Mutating an antibody Fv against the thioesterase THEM4

The target is acyl-coenzyme A thioesterase THEM4 from Clostridia, or possibly one domain of it: MEFLYDHMGFACGEQNPQGLHLKFETNGEKVWSTFTPKPEHQGYPGLMHGGLITTVMDEVMARCVNLLGFHGVTARMELRFREGIPIGETIKVEASIVNARKTIVDLEANTYLSNGKLAAEAKARFMVIGKIEEDKKFMNSNNGVKN

The starting binder is this antibody Fv: VH: QVQLQQSGADLVRPGASVKLSCTASGFPNNNFFLHWVKQRPEQGLEWIGRIHLSIGVTKYAPKFQDKATLTADTSSNTAYLQLSSLTSEDTAVYYCGRLGEKDSWGQGTTLTVSS VL: DIVMTQSQKLMSTSVGDRVSITCKASQIVTRSLAWYQQKPGQSPKPLIYLASTRHTGVPDRFTGSGSGTDFTLTINNVQSDDLADYFCLQSLRLPSTFGAGTKLELK

Folding the sequences together gives this model.
Amino acid sequence: MEFLYDHMGFACGEQNPQGLHLKFETNGEKVWSTFTPKPEHQGYPGLMHGGLITTVMDEVMARCVNLLGFHGVTARMELRFREGIPIGETIKVEASIVNARKTIVDLEANTYLSNGKLAAEAKARFMVIGKIEEDKKFMNSNNGVKN
Amino acid sequence: QVQLQQSGADLVRPGASVKLSCTASGFPNNNFFLHWVKQRPEQGLEWIGRIHLSIGVTKYAPKFQDKATLTADTSSNTAYLQLSSLTSEDTAVYYCGRLGEKDSWGQGTTLTVSS
Amino acid sequence: DIVMTQSQKLMSTSVGDRVSITCKASQIVTRSLAWYQQKPGQSPKPLIYLASTRHTGVPDRFTGSGSGTDFTLTINNVQSDDLADYFCLQSLRLPSTFGAGTKLELK
Repeated sequence: MEFLYDHMGFACGEQNPQGLHLKFETNGEKVWSTFTPKPEHQGYPGLMHGGLITTVMDEVMARCVNLLGFHGVTARMELRFREGIPIGETIKVEASIVNARKTIVDLEANTYLSNGKLAAEAKARFMVIGKIEEDKKFMNSNNGVKN
Repeated sequence: QVQLQQSGADLVRPGASVKLSCTASGFPNNNFFLHWVKQRPEQGLEWIGRIHLSIGVTKYAPKFQDKATLTADTSSNTAYLQLSSLTSEDTAVYYCGRLGEKDSWGQGTTLTVSS
Repeated sequence: DIVMTQSQKLMSTSVGDRVSITCKASQIVTRSLAWYQQKPGQSPKPLIYLASTRHTGVPDRFTGSGSGTDFTLTINNVQSDDLADYFCLQSLRLPSTFGAGTKLELK
């Protein structure tokens, strides 16, 4: 499965020195990523910043849109934070498509602690803005994207 | 009881086209990809492509790009595999399937291409 | 294309034995690997997904292991009903690709 990576993107860009450098896996219906927050990712001392939890979940859901051959932008997102995520804790984030139409994709995501406990959950609506091949050509002409 | 029901066996002449069907029933929704797979005894299993049952987006293996056309009818939850310019190499059993966690396969459709 | 290699085409075994069927990917496929059982005249039956997770209803004598490029399906306490072809499938990169299969027969 081909995921759209932006080279300077904060969440998955490999060239962004401040980035999270997320990598994604899939079985064709769900997308996963793992992440281990470092001290510079904390909000309250010792805990991963809620905004960064949001960023990671949003990005994994965006990669689910890629499963359809599209990319899109987040139009709406609702999150519930259930547990604090300690710095150093490896989390697993998974997302899947709830409903898809040609211009709108509804998604859900969950973040789990290493012991399997649910730390956060999200629901989102993305607006489709293009097909990956068309946007990959556009992004390649600007900055180039490696796979 | 989820089920993928495929159309019956077909015998066709070289050069013709054929349209095989796969109807999904018992699934809670149609928000998933339906895959098509070709099986020949000496060649094994080959992935042809996939189609999203709800929105119809497709992807093909390069080997099948000019041989196969995938379509879907969302009102009947039926996917179709059209094979064109048939030759003896197209004689095979064709499966439709949902892959991954909720893996499910149809019973297969035997296609025989014979002069 | 990612080539999936099952080096053994045919394995002969006895009831009660332990059998290991291997599958090697030409590129890293992470844990995006499935195992199937197929008996003559039947469609494939799913056994394992995500390298090691048994599908519902699959006996626990079937276990999957591995990640990356090297994967194994282990059948403990082989039964006569386990006579079939076994093949792997990677689904990380399109086109999804199958191993050529390993036929298991009883002596």

The site takes in the target's N-terminus, a largely polar loop from Lys23 to Lys30, and the strand carrying Trp32. It extends to Leu67, Leu68, Phe70 and the stretch from Ile97 to Lys102. Antibody residues carry H: or L: for the heavy or light chain and are numbered sequentially along each chain, while unprefixed residues belong to the target. Every structure and binding outcome here is computed rather than measured. The starting Fv, our first working design, cannot be placed on the target with confidence.

The H: glutamate 101 to aspartate variant is set against the start, and its predicted binding is far superior. The Fv now takes a defined position, with H:Asp101 in CDR-H3 packing against Lys30, forming a salt bridge to it and hydrogen bonding to Asn27. The charge is unchanged, so the shorter side chain probably positions the carboxylate better, despite the nearby negative charge of Glu29. This becomes the working design.

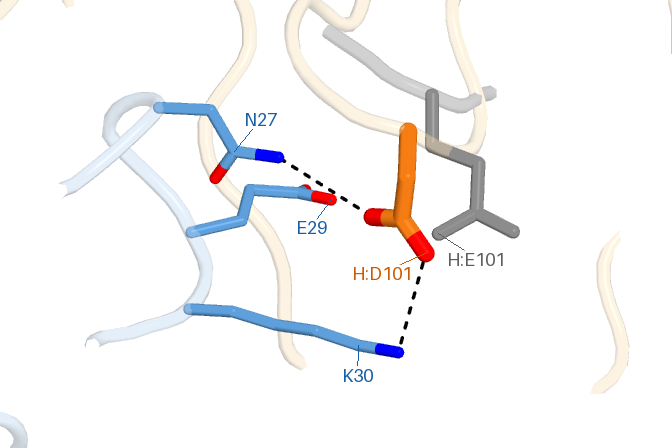
H: glutamate 101 to aspartate, with the old side chain in gray, the new one in orange, and target residues Asn27, Glu29 and Lys30 in blue. These views use one predicted model apiece and draw its polar contacts as dashes; the discussion ignores those that don't recur across predictions.

With L: serine 32 to arginine, the modelled interaction is severely undermined. This CDR-L1 serine hydrogen bonds to the backbone of Thr26, whereas the variant has no reliable placement. Arginine is probably too long for a position so close to the target's main chain. The serine stays.

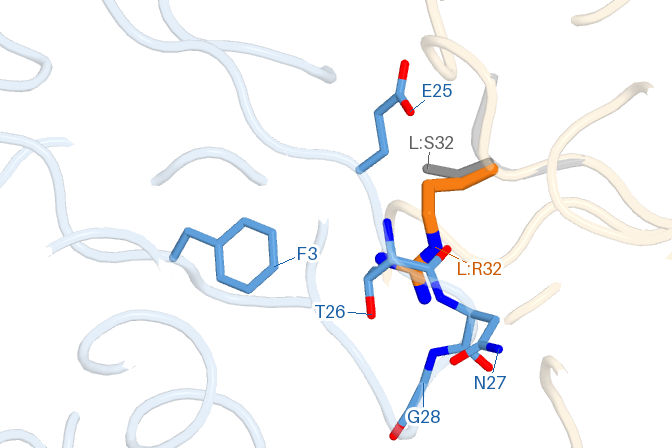
L: serine 32 to arginine, overlaid on the earlier design's pose, with target residues Phe3 and Glu25 through Gly28.

Pairing H: serine 54 to glutamate with L: tyrosine 49 to proline gives a tie with the working design in predicted binding. Either CDR-H2 side chain only grazes Ala100. The framework tyrosine rests on Trp32 and the proline makes no lasting contact, while L:Thr30 picks up packing against Glu25. The tyrosine contact looks dispensable, although the two mutations could be offsetting each other. Neither is kept.

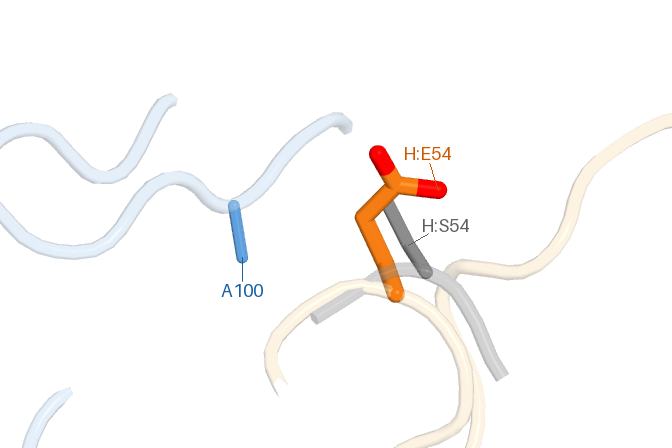
H: serine 54 to glutamate beside the target's Ala100.

Putting H: glycine 100 to aspartate and L: leucine 50 to proline on the binder sends computed binding sharply down. Beforehand, the glycine brushes Asn27 and the CDR-L2 leucine lies against Trp32; afterwards, no convincing complex emerges. A second carboxylate near Glu29 could be repelled, and proline could cost the packing or distort its loop, but the effects cannot be separated. Both mutations are dropped.

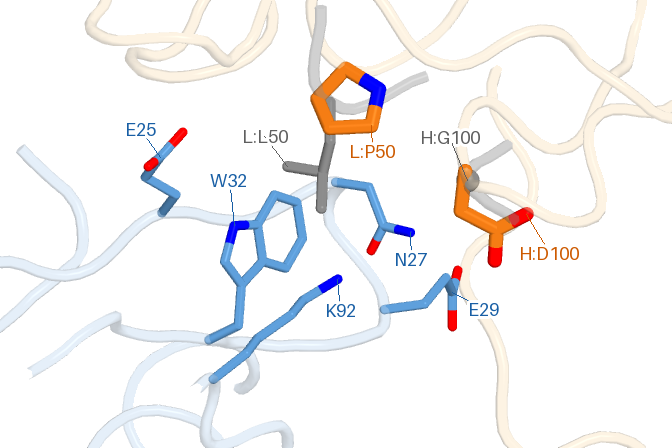
L: leucine 50 to proline and H: glycine 100 to aspartate, with target residues Glu25, Asn27, Glu29, Trp32 and Lys92.

In the L: arginine 31 to glutamate variant, predicted recognition of the target is far poorer. The CDR-L1 arginine packs along Glu25 and forms a salt bridge with it, and reversing the charge leaves the Fv without a settled position. That pairing apparently matters more than any repulsion between the arginine and nearby Lys92. L:Arg31 is retained.

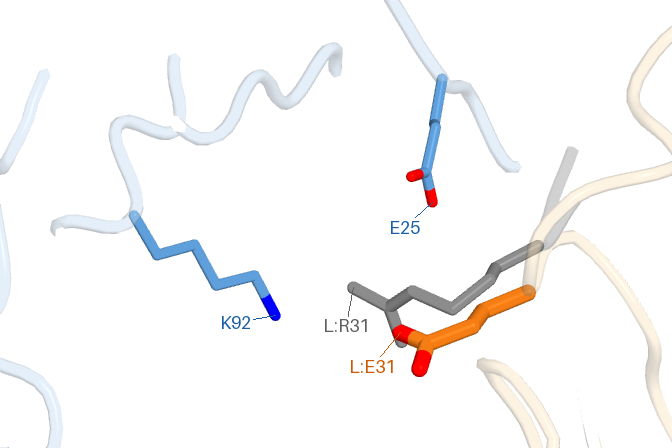
L: arginine 31 to glutamate with the target's Glu25 and Lys92.

Given L: threonine 30 to arginine, expected binding rises. Threonine only skims Phe24 and Glu25, whereas arginine reaches from CDR-L1 to pack against both Lys23 and Glu25. The added contact seems to outweigh the cost of bringing a positive charge close to Lys23. The mutation joins the working design.

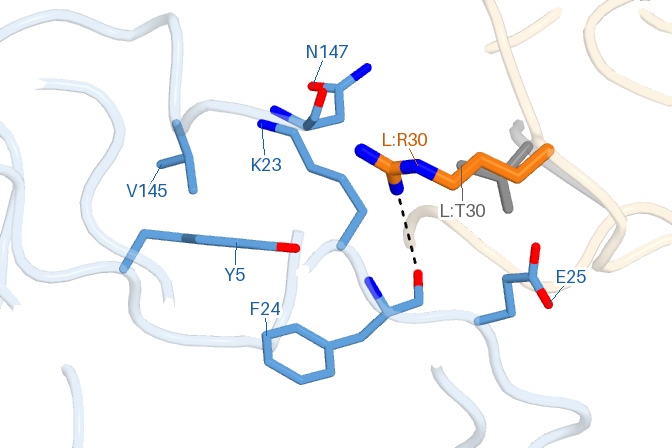
L: threonine 30 to arginine among target residues including Lys23, Phe24, Glu25 and Asn147.

Set against this new working design, the L: leucine 92 to tyrosine variant is predicted to be inferior. The CDR-L3 leucine lightly touches Met1, Phe24 and Glu25, while the tyrosine makes a main-chain hydrogen bond with the backbone of Met1. Elsewhere, salt bridges appear from L:Arg30 to Glu25 and from L:Arg93 to Glu2, along with a backbone hydrogen bond between L:Arg31 and Glu25. These contacts look favorable and do not explain the loss. Leucine stays.

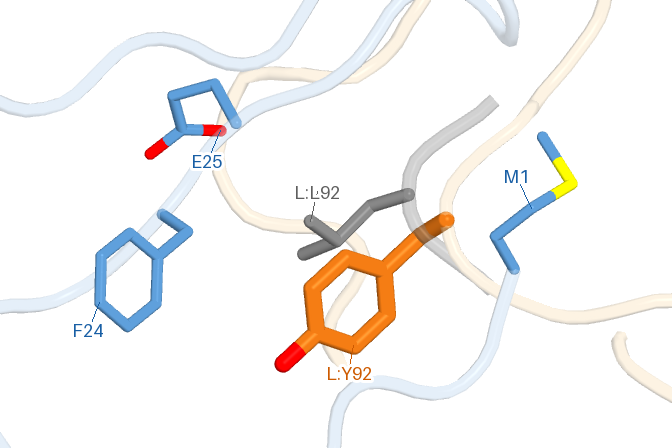
L: leucine 92 to tyrosine with the target's Met1, Phe24 and Glu25.

With L: serine 91 to tyrosine, the computed interaction is greatly weakened. The CDR-L3 serine sits against Asn27, and the variant can no longer be placed with any certainty. There is probably too little room for an aromatic ring against this loop, and the mutation is discarded.

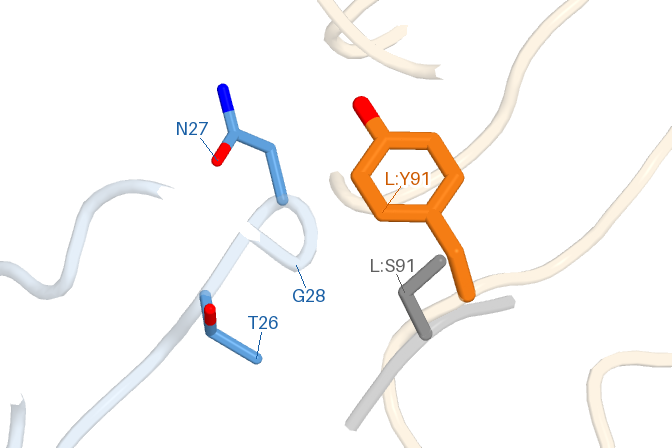
L: serine 91 to tyrosine beside target residues Thr26, Asn27 and Gly28.

Between L: leucine 92 to valine and the working design, the predicted advantage goes to the working design by a wide margin. Valine trades the leucine's glancing contacts for equally faint ones with Glu2 and Thr26, and L:Ser91 loses its packing on Asn27. A shorter, beta-branched residue may shift CDR-L3, though the contacts hardly account for so large a loss. Leucine is again retained.

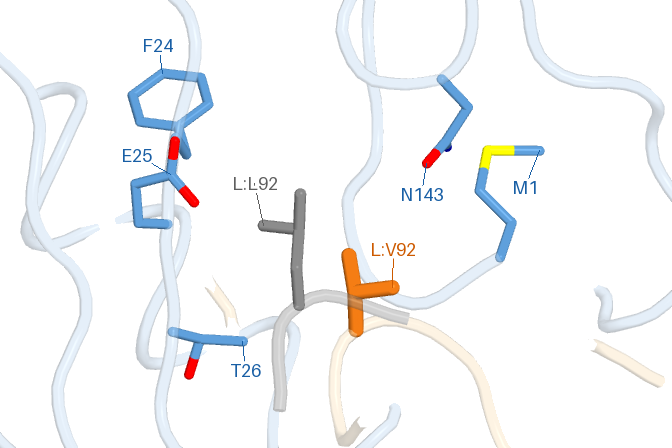
L: leucine 92 to valine with target residues including Met1, Phe24, Glu25 and Thr26.

Combining H: glycine 100 to serine with L: serine 91 to valine takes modelled binding up. H:Ser100 packs against Glu29, where glycine merely brushed Asn27. L:Val91 keeps the contact with Asn27, and its neighbor L:Leu92 now settles onto Phe3. Modest increases in size may improve the fit around the loop, but neither mutation can be credited alone. Both are carried forward.

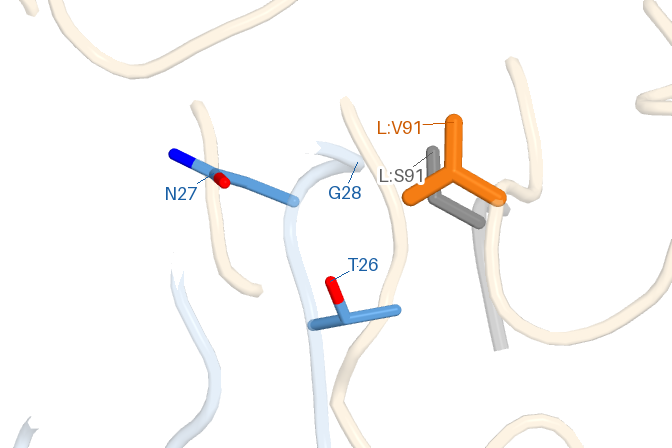
L: serine 91 to valine beside target residues Thr26, Asn27 and Gly28.

When L: leucine 92 to tyrosine is made on this background, predicted recognition is poorer. The tyrosine lies against Met1, giving up the leucine's contact with Phe3. Taken with the earlier tyrosine and valine results, this suggests that the position favors leucine's particular shape, a preference seen even before the Phe3 contact forms. The working design is unchanged.

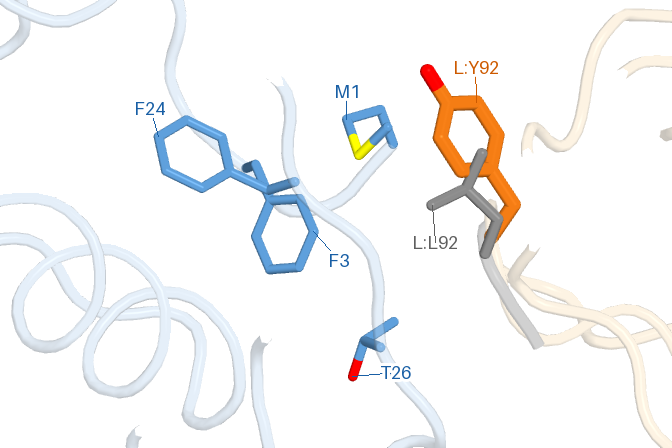
L: leucine 92 to tyrosine with the target's Met1, Phe3, Phe24 and Thr26.

Given L: arginine 93 to glycine, expected binding stays about level. The arginine has no persistent target contact in the working design, and glycine only grazes Met1, while L:Val91 adds packing on Thr26. This CDR-L3 side chain appears to contribute little, in contrast to L:Arg31 with its acidic partner. The mutation is not adopted.

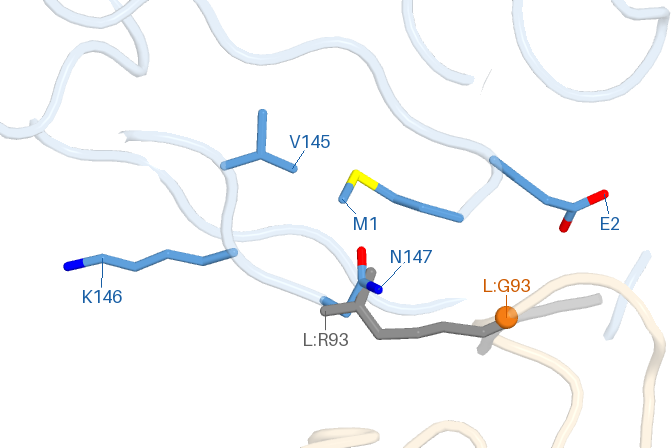
L: arginine 93 to glycine with the target's Met1, Glu2 and Val145 through Asn147.

The L: arginine 30 to lysine variant, compared with the working design, has inferior predicted binding. Here arginine packs against Lys23, Glu25 and Asn147 and hydrogen bonds to Asn147, whereas lysine scarcely reaches Phe24 and Asn147. L:Leu92 also loses Phe3, and new heavy-chain hydrogen bonds to Asn27, Glu29 and the Ala100 backbone do not make up the difference. Since arginine outdoes both threonine and lysine, its reach and broad guanidinium group probably matter more than charge alone. It stays.

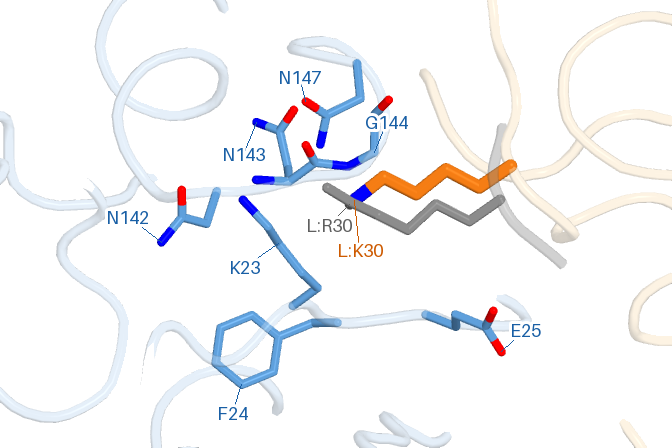
L: arginine 30 to lysine among target residues including Lys23, Phe24, Glu25 and Asn147.

With H: histidine 52 to phenylalanine, the modelled interaction is reinforced. The CDR-H2 histidine packs only against Leu68, while phenylalanine spans Leu68, Ile97 and Ala100. H:Asn31 gains contact with Val98, although H:Ile55 comes away from Leu68 and Phe70. A nonpolar ring plausibly suits this aliphatic patch better than a polar imidazole does. The mutation enters the working design.

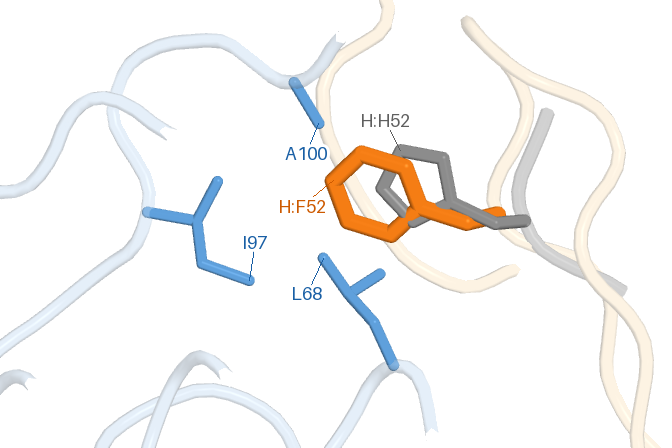
H: histidine 52 to phenylalanine with the target's Leu68, Ile97 and Ala100.

Comparing H: phenylalanine 32 to tyrosine with the working design gives a tie in computed binding. Either ring in CDR-H1 makes only marginal contact with Glu29, so the added hydroxyl seems to find no useful partner. H:Ile55 regains Phe70 with no evident benefit, and the phenylalanine is kept.

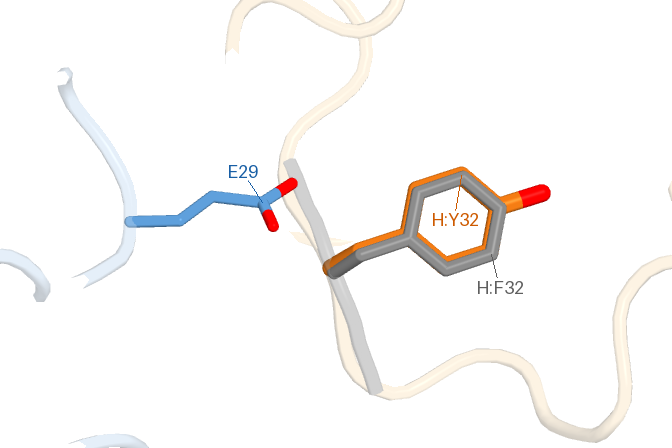
H: phenylalanine 32 to tyrosine beside the target's Glu29.

The best design overall carries H:Phe52, H:Ser100, H:Asp101, L:Arg30 and L:Val91. It has a confidently modelled interface and is predicted to bind far better than the start. Its sequence is: VH: QVQLQQSGADLVRPGASVKLSCTASGFPNNNFFLHWVKQRPEQGLEWIGRIFLSIGVTKYAPKFQDKATLTADTSSNTAYLQLSSLTSEDTAVYYCGRLSDKDSWGQGTTLTVSS VL: DIVMTQSQKLMSTSVGDRVSITCKASQIVRRSLAWYQQKPGQSPKPLIYLASTRHTGVPDRFTGSGSGTDFTLTINNVQSDDLADYFCLQVLRLPSTFGAGTKLELK

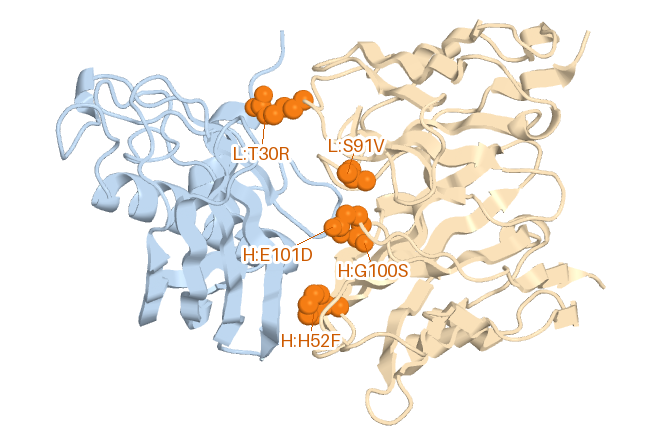
The whole final complex, with the target in pale blue, the binder in pale orange, and side chains that differ from the start as orange spheres.

What the predictions favor most is a close match to the loop from Lys23 to Lys30. That means a short acid at H:101 for Lys30, arginine at L:31 for Glu25, and arginine at L:30 to lie along Lys23 and Glu25. Close against the loop they favor small side chains: serine at L:32 for the Thr26 backbone, and valine at L:91 together with serine at H:100. Nonpolar contacts complete the fit, with leucine at L:92 on Phe3 and phenylalanine at H:52 on Leu68, Ile97 and Ala100.

The final model also places L:Leu50 on Trp32, H:Phe33 on Leu67 and Leu68, and H:Asn31 in hydrogen bonds along Val98 to Ala100, with salt bridges from H:Arg98 to Glu29 and H:Lys59 to Glu133, though none of these positions is tested on its own. The predictions argue against bulky residues at L:32 or L:91, an acid at L:31, lysine in place of arginine at L:30, tyrosine or valine at L:92, and the combination of aspartate at H:100 with proline at L:50.